# Side-chain swaps in a nanobody against the probable cyclase OtaY

Target, the probable cyclase OtaY of Aspergillus carbonarius: MTTPTPTTLKHHATTILTTLVNDRQTAAIEHLLHPTITLKHNDLPAMSKSELIAFWPEVLAQSPHFRVQIRDVIAEGNKVWVYSRVEGRLGEGVMDDFHMMVFDEEGLVVRSTGVQRVVEGEM

Starting nanobody: QLQLVESGGGLVQAGGSLRLSCTASGSASAMGWFRQGPGKEREFVAVISFRDGSTYYVDSVKGRFTISRDNAKNTLYLQMNSLKSEDTAVYYCAALSIRNDIKIYWGKGTRVTVSS

Predicted starting complex, target first:
């Protein structure tokens, strides 16, 4: 068993975001998520993998213009930080989005923490 | 806060049927049922969109369980037919709210025991 490289982990992190948001294919990234993953967004309680799979499609349906544009990605050890620009989440304007993802030795995400804020003057 | 109250659990023989209900104190974008069996993780069972009524089920319950809703009463149902011992679990109602941000609310659960 080999530990994934930083380049591989960066690819997994950005693929998760673009597949969930831009491609709207929630099931397609299920295999990249550890069964016990916790997904935290701002100050909300953490979501489980099963909650994400069950409910994310409705979030997408309510957000027809939701898009993410990856701006920068940095990896250190088993952690990846992704900076992105987000549009149209639940009718919101333009936001800055920061996600930190922690990976296990097999390259599965075990924890994801995201924060977003509205970008002034771009609404 | 959105509150969810489940009812309808109980003891039933294998092959039997039960109908679970969940009343929500307010509106939701989608609702679903999850269950936690003895010594197991909570798992997804079924979800229904309140936007268009589309449904999705875990494979193990397809053809046996039916999720439905009554919008006028903010009530979610799970009709469970052809019950098996492996369906024994605490069943939880969950609701997706997207009014202020993406949030999931949970009921306290209702116990279903299927005897062989």

The site was a largely helical patch flanked by loops. In the starting model, binder residues including F34, V47, A94, L96 and I104 surrounded target F55, while binder R51 and D101 formed salt bridges with target E58 and R89, respectively. Numbering is sequential along each chain and follows no antibody scheme.

All structures and effects of swaps were inferred by computation, not measured. Each variant was built from, and compared with, the best design so far, called the template.

## G to L at position 32, R to K at 51, I to H at 98

This variant's affinity was estimated to be far lower than the template's. Binder G32 had grazed target F55, R51 had paired with target E58, and I98 had rested on target Q62 and L90. Leucine may have crowded F55, but no reliable pose emerged to support that idea.

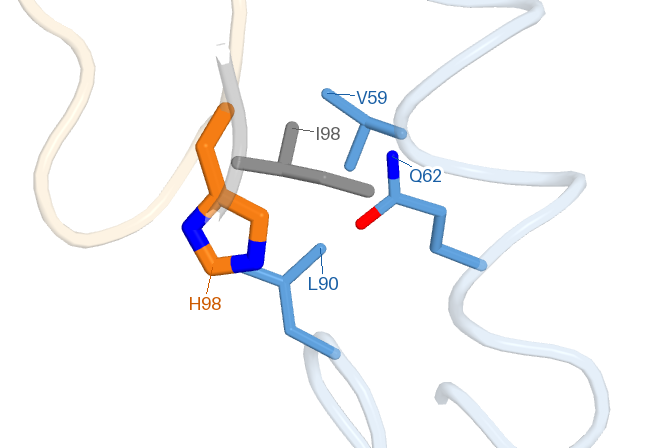
I to H at position 98, with the old side chain gray, the new one orange, and target V59, Q62 and L90 blue. Each close-up shows one of several predicted models, with close polar atoms joined by dashes; the text follows the consensus of the predictions, so the two can differ.

## A to F at position 94, I to R at 104

According to the prediction, these swaps made the binder much worse at holding the target. Both positions still touched target F55, and R104 added a salt bridge to target E51 and hydrogen bonds to the target backbone. However, binder A30 and F34 lost F55, suggesting that the extra bulk disturbed the fit around that ring.

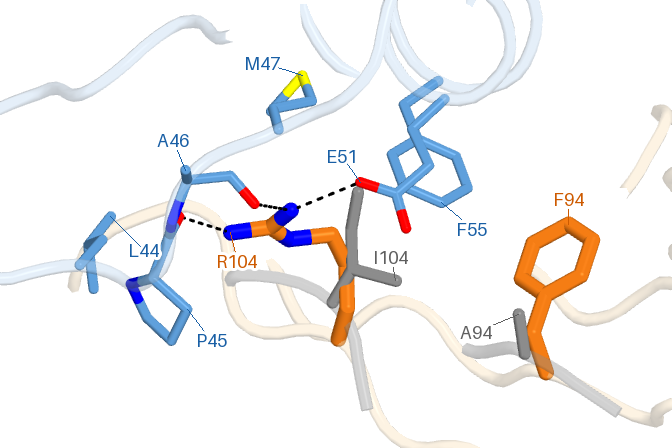
A to F at position 94 and I to R at 104, with target M47, E51 and F55.

## R to S at position 51, I to E at 98, I to Y at 102

The variant was predicted to underperform the template. Binder S51 hydrogen-bonded to target E58 and Q62, and Y102 to target S63, but E98 found no stable partner. The salt bridges to target E58 and R89 disappeared. The new hydrogen bonds perhaps could not repay the lost packing and charge pairing.

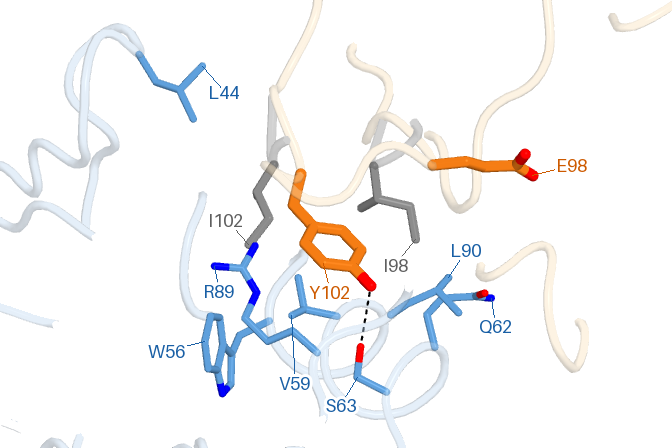
I to E at position 98 and I to Y at 102, with target W56, V59, Q62 and S63.

## D to S at position 101

This binder was computed to bind far more weakly than the template. D101 had lain against target L44 and paired with target R89; with serine, the binder could not be placed reliably. Serine may have been too short to pack here, and the role of the lost charge remained uncertain.

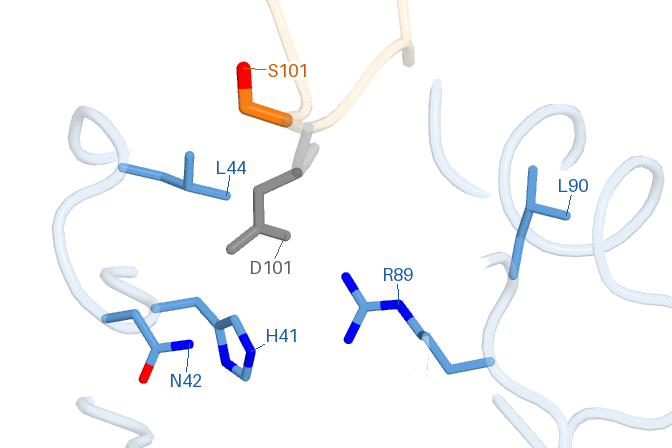
D to S at position 101, with target L44 and R89.

## S to N at position 49, R to Y at 51, D to Q at 101

The variant was modelled as a weaker binder than the template. N49 kept the hydrogen bond to target E58, Y51 leaned on target A61, and Q101 retained target L44. Both salt bridges went, as did binder F34's contact with target F55, so no single cause could be assigned.

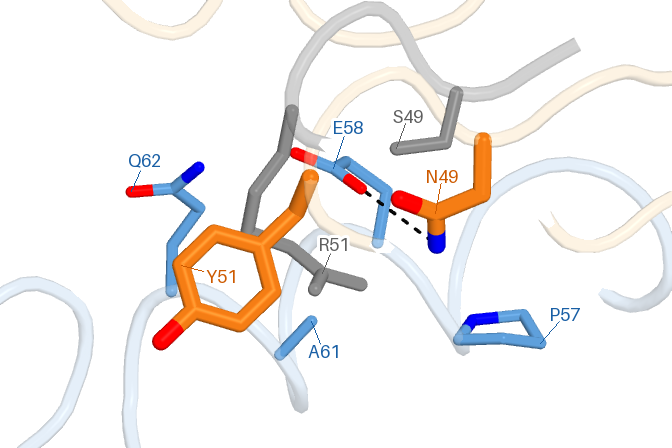
S to N at position 49 and R to Y at 51, with target E58 and A61.

## S to Y at position 49, D to L at 101

Estimated affinity rose above the template's, and both swaps were carried forward. Binder S49 had hydrogen-bonded to target E58. Tyrosine instead reached the backbone of target A54 and lay against P57 and E58, combining a polar tip with a broad packing surface. Binder L101 kept target L44. The added packing may have outweighed the loss of both salt bridges.

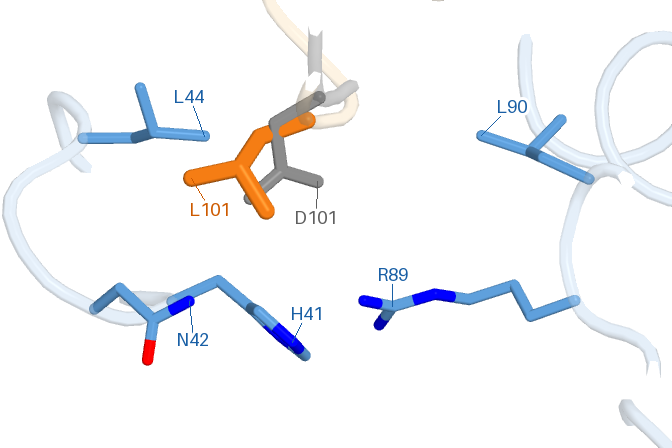
D to L at position 101, with target L44 and R89.

## Y to S at position 49

In the prediction, this reversal left the binder worse at holding the target. Serine bonded to target E58 again, and binder R51 regained its salt bridge, but the tyrosine's contacts with target A54 and P57 vanished. Because the swap came alone, it isolated a contribution from Y49.

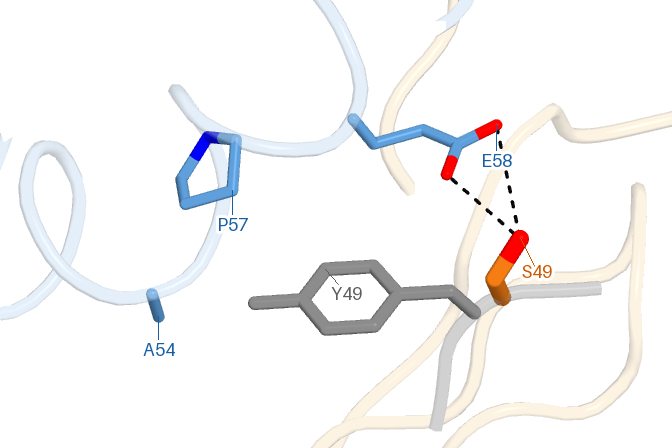
Y to S at position 49, with target A54, P57 and E58.

## A to W at position 94, L to E at 96, I to F at 104

This variant was expected to underperform the template by a wide margin. All three original side chains had touched target F55, and their replacements gave no trustworthy pose. Crowding by larger rings, or a charge beside a nonpolar surface, could have been responsible.

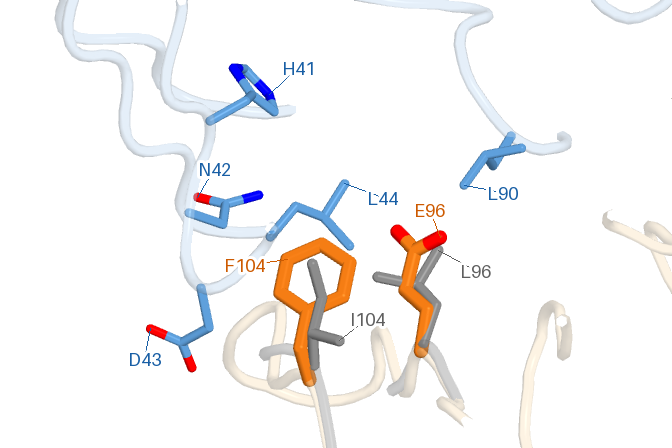
L to E at position 96 and I to F at 104, with the old binder laid onto the new pose near target H41, N42, D43, L44 and L90.

## I to F at position 102

The variant was predicted to bind slightly more strongly and became the template. Binder I102 had most recently touched target V59 and L90, whereas phenylalanine met target H41, W56 and R89, whose flat groups plausibly suited its ring. Binder L101 moved onto target V59, Q62 and L90, while I98 lost the latter two, a trade that may have limited the gain.

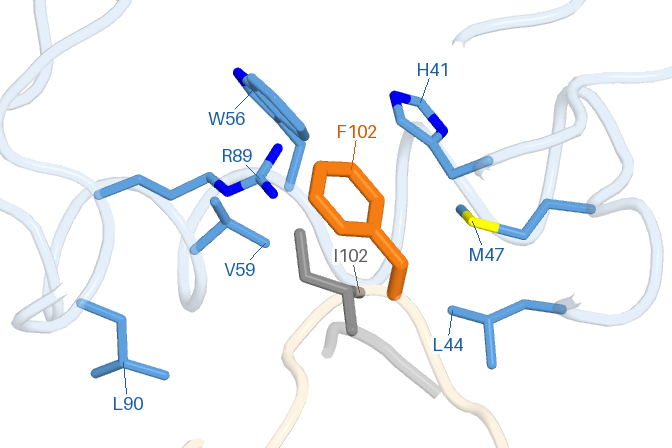
I to F at position 102, with target H41, W56 and R89.

## Y to S at position 49, F to Y at 102

The result was a far weaker binder than the template in the computation, with no dependable pose. The swaps removed the useful Y49 and added a hydroxyl to the ring that had lain against target H41, W56 and R89. That hydroxyl may have fitted poorly, but its effect was not isolated.

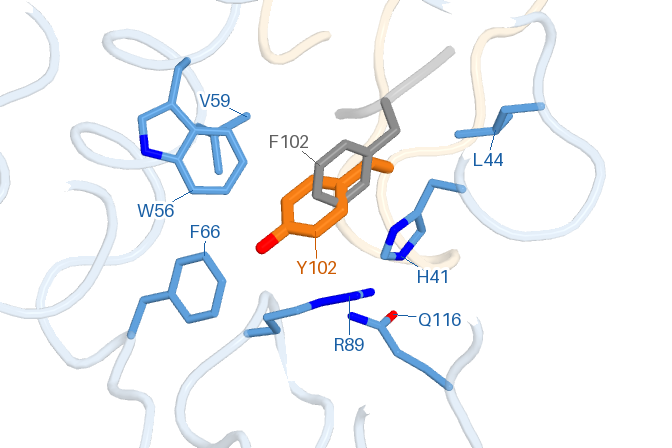
F to Y at position 102, with target H41, W56 and R89.

## S to K at position 29, F to N at 102

Affinity was estimated to fall below the template's. Binder K29 kept target E58 and added Q62. N102 touched target L44 and hydrogen-bonded to R89, but gave up H41 and W56. A small amide was probably a poor substitute for nonpolar bulk, although the lysine could also have contributed.

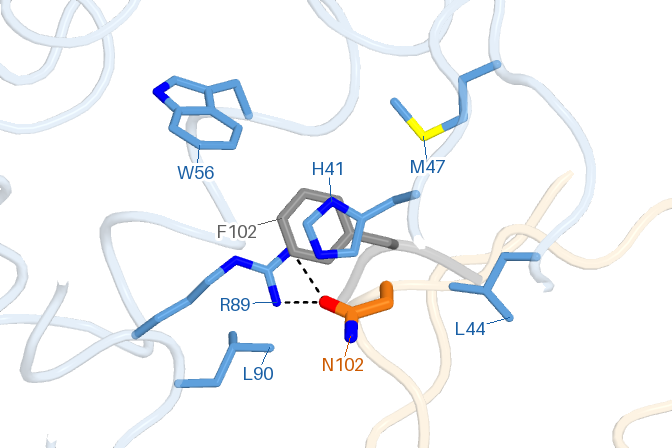
F to N at position 102, with target H41, L44, W56 and R89.

## S to T at position 29, Y to W at 49, L to V at 96

These swaps loosened the binder's predicted hold. T29 added a hydrogen bond to target E58, and W49 preserved the one to target A54. Yet neither W49 nor V96 packed against E58 as its predecessor had, and binder V47 lost target F55. Poorer coverage of the helix was a plausible cause.

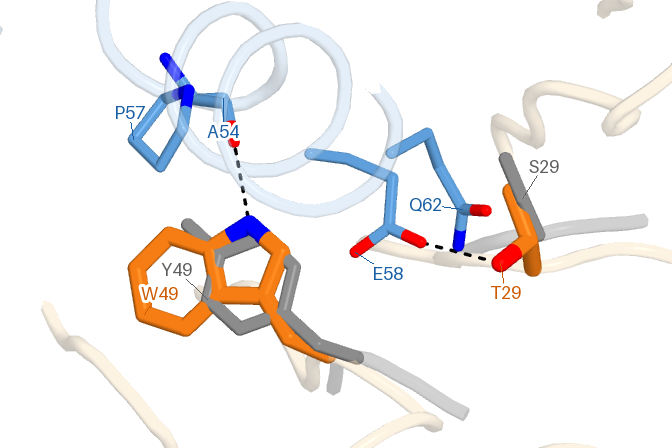
S to T at position 29 and Y to W at 49, with target A54, P57 and E58.

## S to Y at position 29, L to D at 101, F to I at 102

This variant was computed to outperform the template and replaced it. Binder Y29 extended position 29's reach from target E58 to Q62. The other swaps restored starting residues: D101 paired with target R89 again, and I102 met target W56 and V59. Binder I98 also recovered target Q62 and L90, and W106 its hydrogen bond to target E51. The credit could not be divided among the swaps.

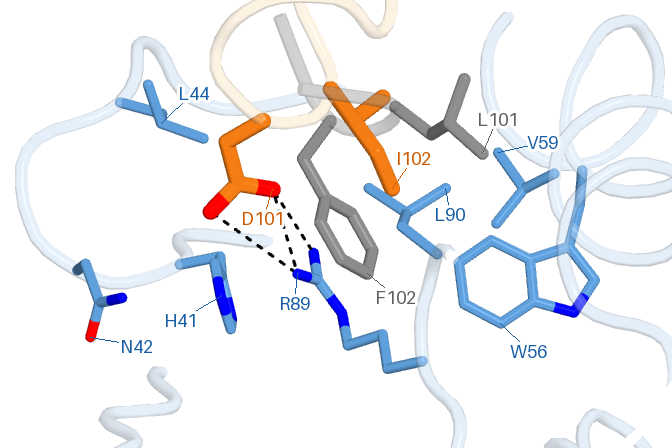
L to D at position 101 and F to I at 102, with target L44, W56, V59 and R89.

## K to V at position 103

The variant was predicted to bind about as strongly as the template, which was retained. Lysine had only brushed target P45, and valine only brushed target L44, suggesting a peripheral position. Binder I102 lost target W56 without evident cost.

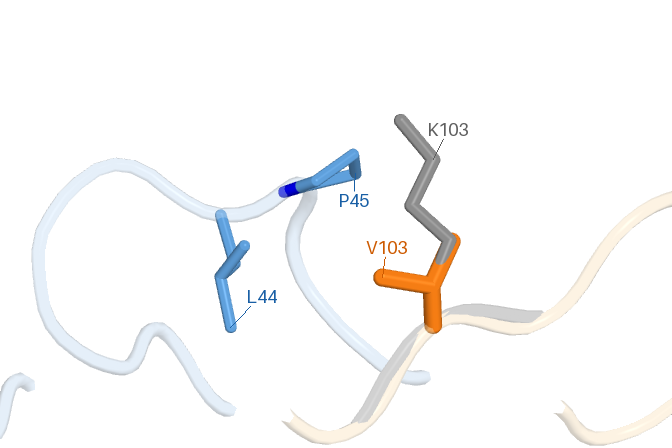
K to V at position 103, with target L44 and P45.

## The final design: S to Y at positions 29 and 49

Best sequence overall: QLQLVESGGGLVQAGGSLRLSCTASGSAYAMGWFRQGPGKEREFVAVIYFRDGSTYYVDSVKGRFTISRDNAKNTLYLQMNSLKSEDTAVYYCAALSIRNDIKIYWGKGTRVTVSS

Only these two tyrosines distinguished it from the starting nanobody. It was predicted to bind far better than that design, with a confidently modelled interface.

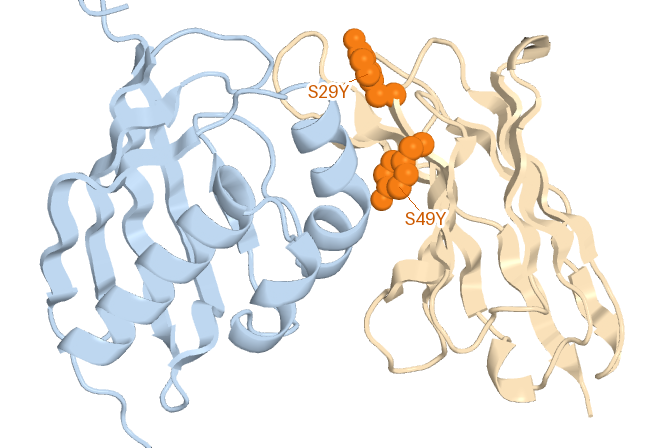
The final complex, with the target pale blue, the binder pale orange, and the changed side chains Y29 and Y49 as orange spheres.

## What this target wanted from a binder

The predictions favored a nonpolar cradle for target F55, formed by binder A30, F34, V47, A94, L96 and I104, with W106 hydrogen-bonded to target E51. Along the helix, they favored tyrosine at binder position 49, the best-supported swap, and at 29, though only as part of a combination. Binder R51 paired with target E58.

Toward the target's loops, the preferred designs had isoleucine at 98 and isoleucine or phenylalanine at 102. Position 101 carried aspartate paired with target R89, although leucine was tolerated alongside Y49, so that salt bridge appeared dispensable.

The predictions argued against serine at 49 or 101, and against combinations that put bulk or charge around target F55 or polar side chains at 98 and 102. Extra hydrogen bonds did not rescue those combinations when existing packing was lost.